# Mutations in a minibinder against a DUF2513 domain-containing protein

The target is a DUF2513 domain-containing protein from Acidobacteriota.

Target sequence: MDAYHKVLVKIYEITGGKDNVDVDFADLLKKEGFFPSIEDIKSYLSSESWIAETSRVNIVRITHWGVAEAKRSLSNAPDPKTAIEKETRTLVNAAKDLALMAEELSGAPAKDKVKAIEAKLAAIGELVEKVKANL

Starting binder sequence: SKEEREREFEIGFLEKSIEYLSKKIEEFLEDEKKYKANKNPSKKDEEEYDRKLLDRYILLRKKRDKKERLEELQNQ

A model of the two together, with the target as the first chain:
């Protein structure tokens, strides 16, 4: 899946496929790590009519054409469409974060790093409880 | 070929994304220096720093994932 479709799918997920929901495009791209390409991605998605720009800078809405394209793209790849699938993906990412934290703690022990690990473990525990509730 | 052009586009996007993530991770060093120089951090200051430290680990994971994908594409 190319970067244009990855961003479009994220907009689809945020909006639930509704064309009246504002999305902070700059914030989305910062979180996904695509912000340096914001003008290229915005221009491409707009030229395909998949998004519509609003009067506010970097606030966009998905169109019904964008919804259709996001659905078509998802039909060829797994998509977390249920709460449990989304929660388990989040859990996998949290486990990856924990591994990085442990590596950095091992290389340079510090109390703030231990505190961060404790916070991540608490978040992981909450995710596991949510997964259990949906089984 | 079409496949080679798509691969080159993805490589370019990954390289730009990795550079951006590296810059955001480096910005944390200034936040860390500022926080640790504060002799009397408020509870709000501490919570803000703890959040930023956790956010930094999220950025590190995303950067590693993108580097792994980039390496995968470059070995084809």
């Amino acid at each position: 899946m190319d970067a244009y479709h990855k961003v479009l799918v994220k907009i689809y997920e945020i909006t639930g496929g509704k064309d009246n929901v504002d999305v902070d495009f700059a914030d989305l791209l910062k979180k996904e790590g695509f912000f340096p390409s914001i003008e290229d991605i915005k221009s491409y998605l707009s030229s395909e009519s998949w998004i519509a720009e609003t009067s506010r800078v970097n606030i966009v809405r998905i169109t019904h054409w964008g919804v259709a394209e996001a659905k078509r793209s998802l039909s060829n790849a797994p998509d977390p469409k249920t709460a449990i699938e989304k929660e388990t993906r989040t859990l996998v990412n949290a486990a990856k974060d924990l591994a990085l934290m442990a590596e950095e703690l091992s290389g340079a022990p510090a109390k703030d790093k231990v505190k961060a690990i404790e916070a991540k473990l608490a978040a992981i525990g909450e995710l596991v409880e949510k997964v259990k509730a949906n089984l | 070929s079409k496949e080679e052009r798509e691969r080159e586009f993805e490589i370019g996007f990954l390289e730009k994304s990795i550079e951006y993530l590296s810059k955001k991770i480096e910005e944390f060093l200034e936040d860390e220096k500022k926080y640790k120089a504060n002799k009397n951090p408020s509870k709000k200051d501490e919570e803000e720093y703890d959040r930023k430290l956790l956010d930094r680990y999220i950025l590190l994971r995303k950067k590693r994932d993108k580097k792994e994908r980039l390496e995968e594409l470059q070995n084809q």

All structures and outcomes here are computational predictions, and none comes from an assay.

## Helix 2 and the target's C-terminal helices

The first mutant of the starting binder, Glu46→Leu + Tyr49→His + Arg61→Lys, gives a large predicted loss. In the starting design, which is the incumbent, Glu46 forms a salt bridge with the target's Lys115, and Tyr49 hydrogen-bonds to its Asp112. Arg61 lies along the target's Asn93, Lys96 and Asp97, bonding to the Asn93 backbone and pairing with Asp97. Leucine has no charge, histidine has less reach than tyrosine, and lysine offers fewer hydrogen bonds than arginine. Any of these could matter, but the mutant cannot be placed reliably on the target.

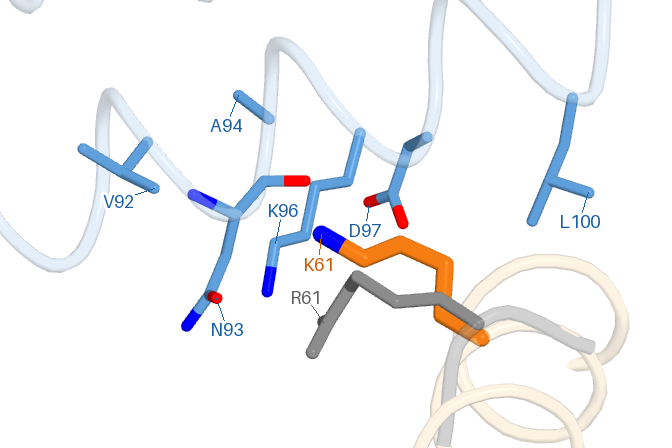
Arg61→Lys, overlaid on the earlier pose near the target's Asn93, Lys96 and Asp97, with the old side chain in gray, the new one in orange and target residues in blue. Dashes in these pictures mark polar contacts in a single prediction; the text follows the consensus of the predictions, so the two can differ.

Tyr49→Phe + Arg56→Asn + Leu60→Asn is predicted to destabilize the complex severely, and its binding mode is uncertain. Phenylalanine lacks the hydroxyl that Tyr49 can offer the target's Asp112, and asparagine cannot replace the salt bridge from Arg56 to the target's Glu104. Leu60 only grazes the target's Leu100 and Glu104, so the polar partnerships seem the likelier cause, although none is tested alone.

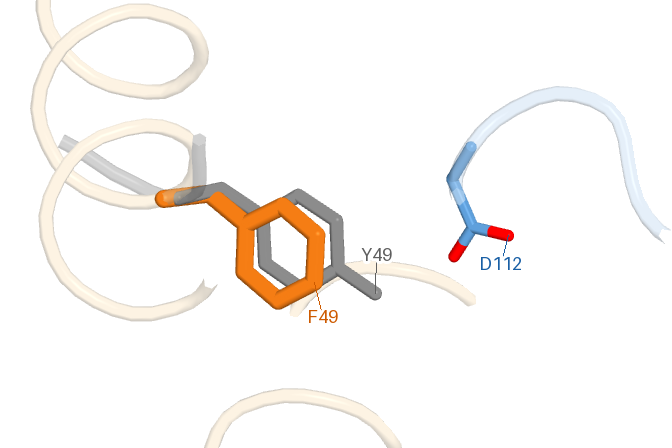
Tyr49→Phe, overlaid on the earlier pose beside the target's Asp112.

With Lys16→Tyr + Tyr57→Asn, the design is a far poorer predicted binder and has no dependable placement. Lys16, in helix 1, sits at the fringe of the target's Pro36 and Ser37. Tyr57 is more deeply engaged, covering the target's Leu100, Met101 and Glu104 and hydrogen-bonding to Glu104. A short amide would probably leave this partly nonpolar patch uncovered.

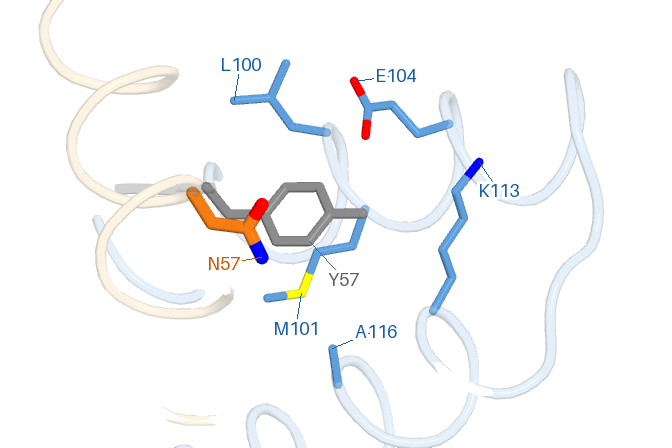
Tyr57→Asn, overlaid on the earlier pose near the target's Leu100, Met101 and Glu104.

The single mutation Tyr57→Leu is predicted to impair binding greatly. Once more no well-defined complex emerges, and here position 57 alone is responsible. Hydrophobicity is evidently not enough: the site appears to need the broad ring, the hydroxyl that can reach the target's Glu104, or both.

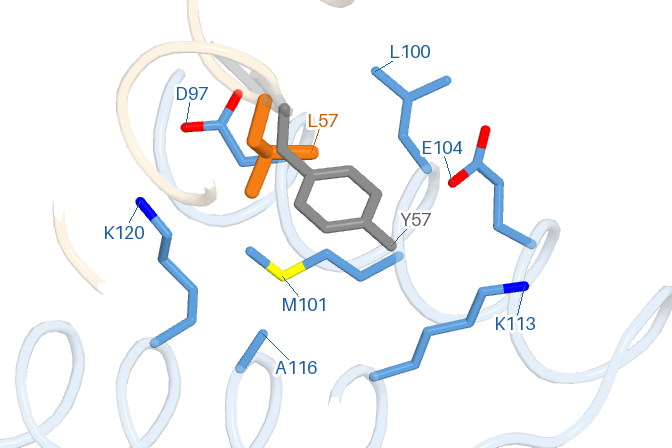
Tyr57→Leu, overlaid on the earlier pose among the target's Leu100, Met101, Glu104 and Ala116.

## The middle of helix 1

Leu21→Lys + Ile58→Thr leaves predicted binding essentially unchanged. Leu21 only brushes the target's Gly33, whereas Lys21, in a shifted pose, hydrogen-bonds to the side chain and backbone of the target's Ser47. Position 58 stays marginal to the target's Asp97. The binder's Phe13 trades the target's Ala3 and Ser37 for Ser49, its Ser17 bonds to the backbone of Ser47 instead of Gly33, and its Tyr20 meets Ser43. These exchanges may roughly cancel, and the starting design remains the incumbent.

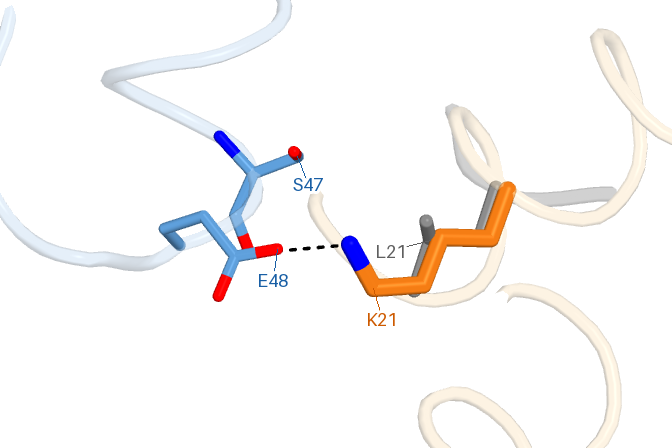
Leu21→Lys beside the target's Ser47 and Glu48, with the old binder overlaid on the new pose.

Phe13→Leu + Ser17→Gly + Tyr20→Leu yields a predicted gain and becomes the incumbent. The pose shifts, and position 13 leaves the target's Ala3, Tyr4 and Ser37 to nestle against Ala52, Thr63 and Trp65. Position 17 loses its bond to the target's Gly33 backbone and lies lightly over Ser46 and Ser47. Leu20 rests on those same serines, whereas Tyr20 lay against the target's Gly33, Phe35 and Pro36. The binder's Glu10, Leu21 and Arg61 also gain contact with the target's Trp65, Ser47 and Leu100, respectively. Smaller side chains plausibly let helix 1 settle onto this surface, but the credit belongs to the three mutations together.

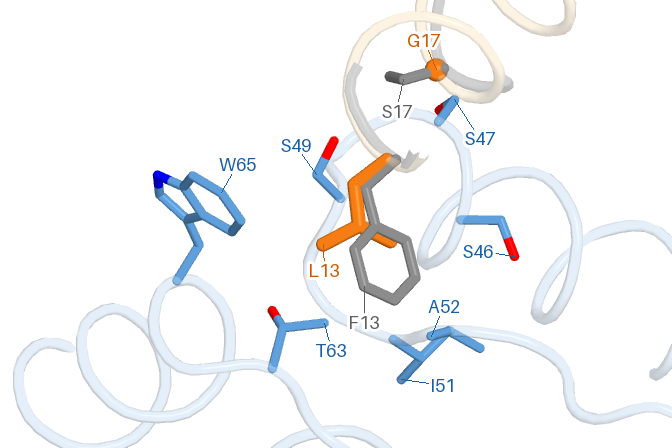
Phe13→Leu + Ser17→Gly near the target's Ser46, Ser47, Ala52, Thr63 and Trp65, with the old binder overlaid on the new pose.

## The surfaces around the target's Ser47 and Ala116

Made in this new background, Leu21→Ile + Lys66→His produces a large predicted loss. Leu21 leans on the target's Ser47, while Lys66, in helix 2, lies against Glu48 and hydrogen-bonds to the Ser47 backbone and to Ser49. Histidine is shorter and mostly neutral, so it may fail to sustain these bonds, and the branching of isoleucine could also alter the fit. The modelled complex is too uncertain to separate these possibilities.

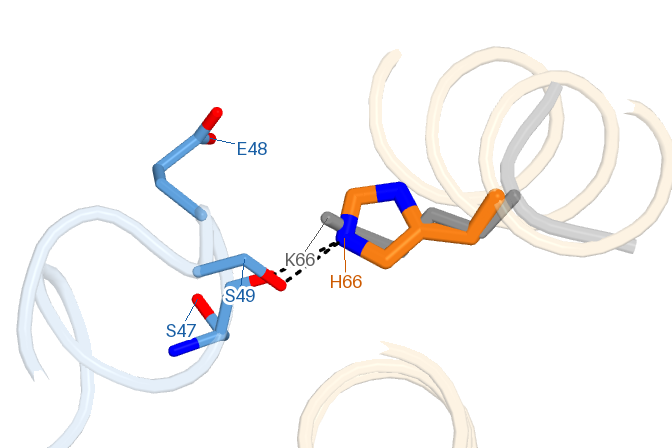
Lys66→His beside the target's Ser47, Glu48 and Ser49.

Leu54→His, on its own, is predicted to destabilize the complex strongly. Leu54 sits against the target's Ala116, whose methyl group offers no partner for a polar side chain. The mutant has no trustworthy pose, but a rigid, polar ring is probably a poor substitute for leucine on this small nonpolar surface.

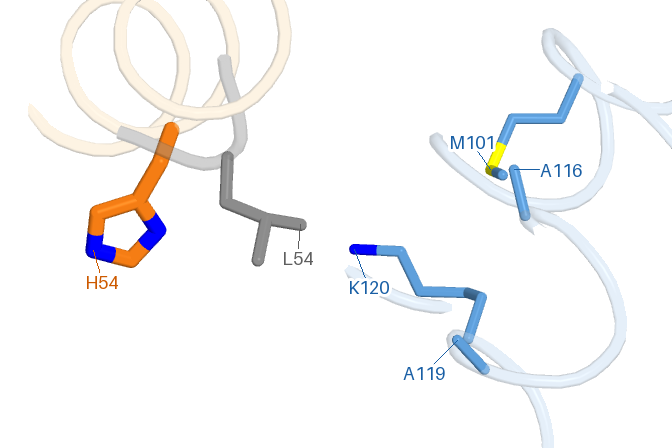
Leu54→His near the target's Met101, Ala116, Ala119 and Lys120.

A much poorer predicted binder results from Leu20→Phe + Leu53→Pro + Leu54→Phe, with no clear binding mode. In the incumbent, Leu20 touches the target's Ser46 and Ser47, Leu53 its Asp112 and Ala116, and Leu54 its Ala116. Proline lacks a backbone amide hydrogen and is likely to distort helix 2. The larger rings may also crowd their sites, but the proline prevents any separate conclusion about them.

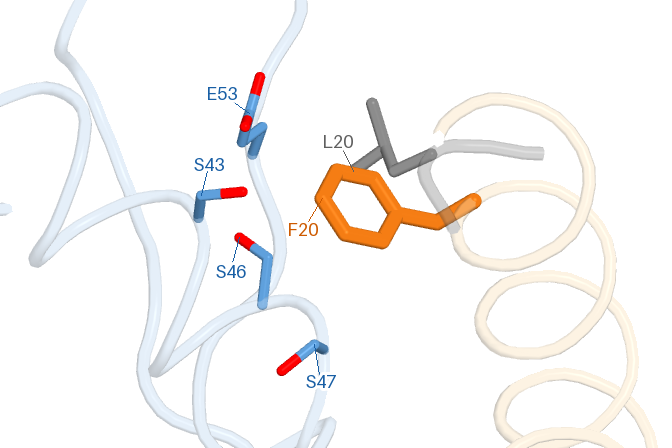
Leu20→Phe near the target's Ser43, Ser46 and Ser47.

Gly17→Gln + Leu54→Gln is predicted to impair binding. Gln54 replaces leucine's nonpolar contact with a hydrogen bond to the target's Ala116 backbone, while Gln17 makes no consistent contact where glycine skimmed the target's Ser46 and Ser47. The pose shifts, and the binder's Arg61 regains its bond to the target's Asn93 backbone. However, Glu10 loses the target's Trp65, and Leu13 loses Ala52 and Thr63. One reading is that glutamine at position 17 displaces helix 1, though removing Leu54 may contribute too.

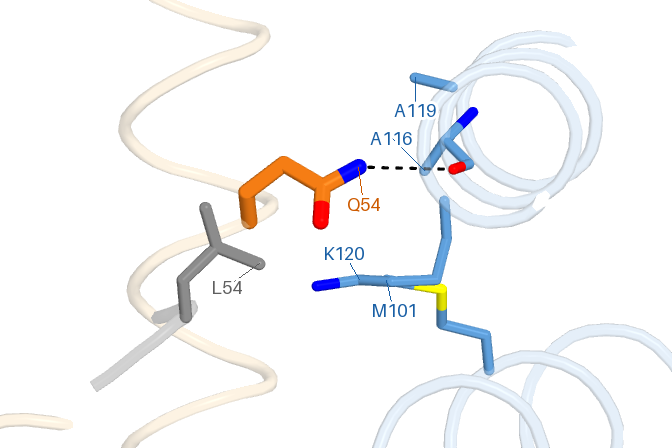
Leu54→Gln near the target's Met101, Ala116, Ala119 and Lys120.

## Polar contacts along both helices

Glu10→Asp is predicted to improve binding and is carried forward in the incumbent. Glu10 touches only the target's Trp65, whereas Asp10 keeps that contact and also meets and hydrogen-bonds to His64. The backbone of the binder's Leu13 gains a bond to the target's Ser49, while Arg61 loses contact with the target's Leu100. The charge is unchanged, so the benefit probably comes from geometry, with the shorter side chain holding its carboxylate in a better position.

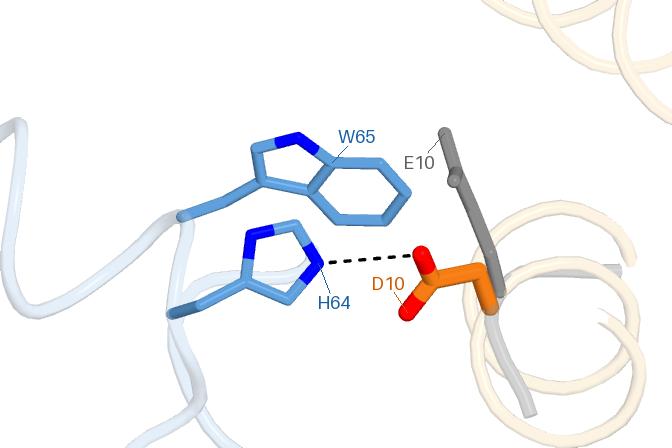
Glu10→Asp beside the target's His64 and Trp65.

For Lys24→Leu + Lys66→Gln, the predicted loss is large and the pose unresolved. Lys24 makes only glancing contact with the target's Ser43, Tyr44 and Ser47. Lys66 now bonds to the backbones of the target's Ser47 and Glu48, as well as to Ser49. Glutamine can donate hydrogen bonds but, like histidine, lacks lysine's reach and firm positive charge. Both results suggest a preference for lysine here, although each mutant carries a second mutation.

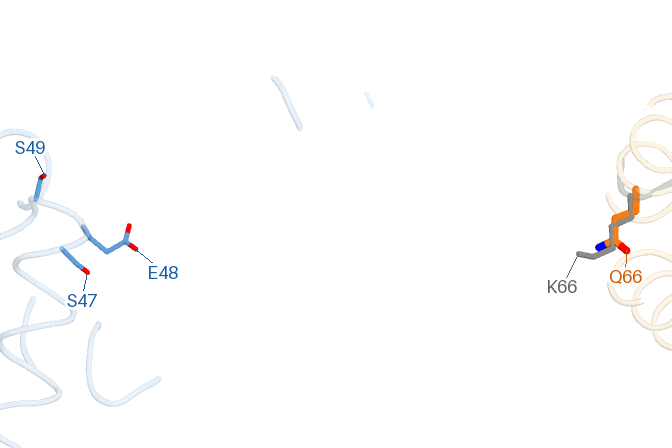
Lys66→Gln beside the target's Ser47, Glu48 and Ser49.

Leu21→Lys + Leu60→Lys is predicted to stabilize the complex, and it becomes the incumbent. Lys21 preserves leucine's contact with the target's Ser47, adds a hydrogen bond to it and forms a salt bridge with Glu48. Lys60 turns a marginal position into an engaged one, lying along the target's Leu100 and pairing with Glu104. Lysine seems to suit both sites because its hydrocarbon stem can rest on the surface while its charged tip reaches a glutamate. Leu21→Lys brought no net change earlier, but with a different partner and background, so the gain cannot be apportioned.

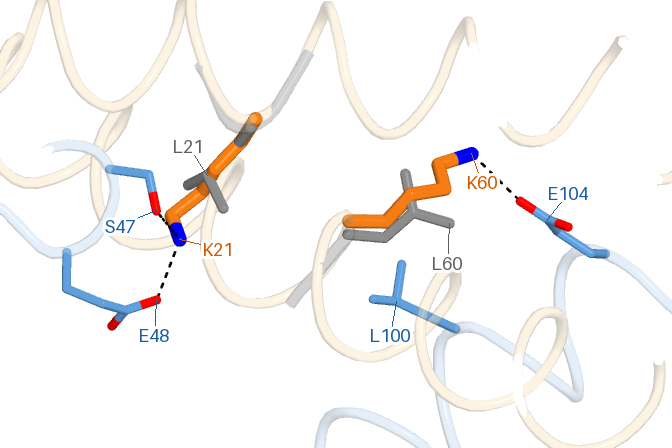
Leu21→Lys + Leu60→Lys with the target's Ser47, Glu48, Leu100 and Glu104.

## The His64–Trp65 and Lys96–Glu104 patches of the target

Asp10→Glu + Lys24→Leu + Tyr57→Phe is a far poorer predicted binder. Glu10 retains the target's Trp65 but loses His64, and Leu24 gives up lysine's faint contact with the target's Asp40. Phe57 still covers the target's Leu100, Met101 and Glu104 but cannot hydrogen-bond to Glu104. The binder's Leu53 also parts from the target's Ala116. The result fits a role for the Tyr57 hydroxyl, but the accompanying mutations, including the reversal at position 10, could also account for it.

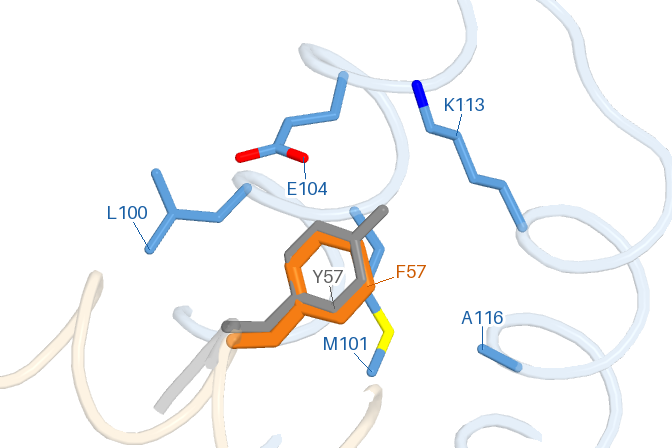
Tyr57→Phe among the target's Leu100, Met101, Glu104 and Ala116.

Leu13→Phe + Asp65→Glu is predicted to impair binding severely. Like leucine, Phe13 touches the target's Ala52, Thr63 and Trp65 and bonds through its backbone to Ser49. Glu65 keeps the salt bridge that Asp65 makes with the target's Lys96. The contacts therefore do not explain the loss, although both new side chains are larger and may fit less comfortably.

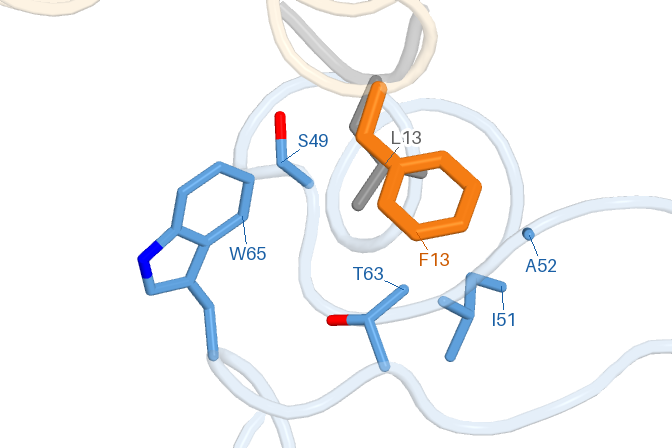
Leu13→Phe near the target's Ser49, Ala52, Thr63 and Trp65.

The mutant Asp10→Glu + Ile58→Arg + Lys60→Leu shows a large predicted loss. Leu60 forfeits the salt bridge to the target's Glu104 and most of the contact with Leu100. Arg58 stays peripheral, grazing the target's Tyr44 and Asp97 where isoleucine grazed Asp97 and Lys120. This time Glu10 keeps the bond to the target's His64, so that bond alone is no guarantee of a favorable prediction. The binder's Phe9 also gains contact with the target's Ala52. Removing Lys60 is the most visible cost, but its effect is not isolated.

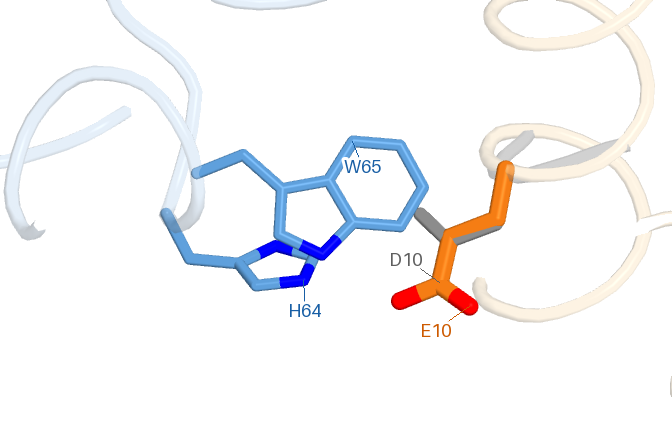
Asp10→Glu beside the target's His64 and Trp65.

## The final design and the target's preferences

The best design overall carries Glu10→Asp + Phe13→Leu + Ser17→Gly + Tyr20→Leu + Leu21→Lys + Leu60→Lys. It is a far better predicted binder than the starting design, and its interface is modelled with confidence.

Final binder sequence: SKEEREREFDIGLLEKGIELKSKKIEEFLEDEKKYKANKNPSKKDEEEYDRKLLDRYILKRKKRDKKERLEELQNQ

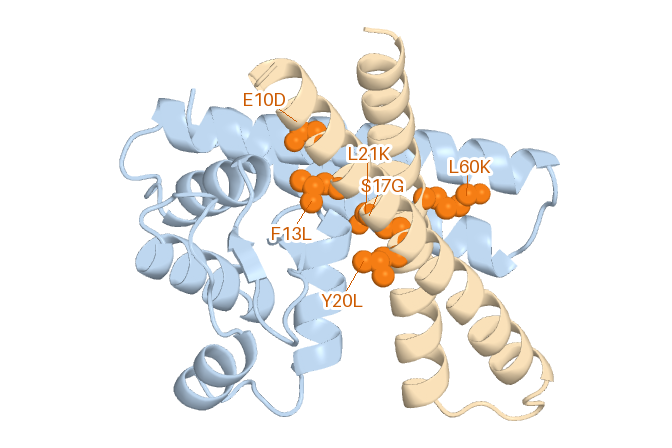
The whole final complex, with the target in pale blue, the binder in pale orange and the side chains that differ from the start as orange spheres.

On helix 1, the predictions favor a short acid at position 10 beside the target's His64 and Trp65, and leucine at 13 against its Ala52, Thr63 and Trp65. They favor compact residues, Gly17 and Leu20, over the target's Ser46 and Ser47, and a lysine at 21 that reaches its Glu48.

On helix 2, the clearest preferences are for Tyr57 over the target's Leu100, Met101 and Glu104, and for Leu54 against its Ala116, alongside the binder's Leu53. Complementary charges surround this core. The binder's Arg56 and Lys60 pair with the target's Glu104, Arg61 with Asp97, Arg64 with Glu103 and Lys62 with Glu48. Its Glu46 and Asp50 pair with the target's Lys115, and its Asp65 with Lys96. Tyr49 and the helix 1 residue Lys36 engage the target's Asp112, while Lys66 bonds to the target's Ser47–Ser49 segment.

The predictions argue most directly against leucine at binder position 57, histidine at 54 and glutamate at 10. On the weaker evidence of combined mutations, they also disfavor added bulk at 13, 17 and 20, proline within helix 2, and removal of the tyrosine hydroxyls or the charges that meet the target.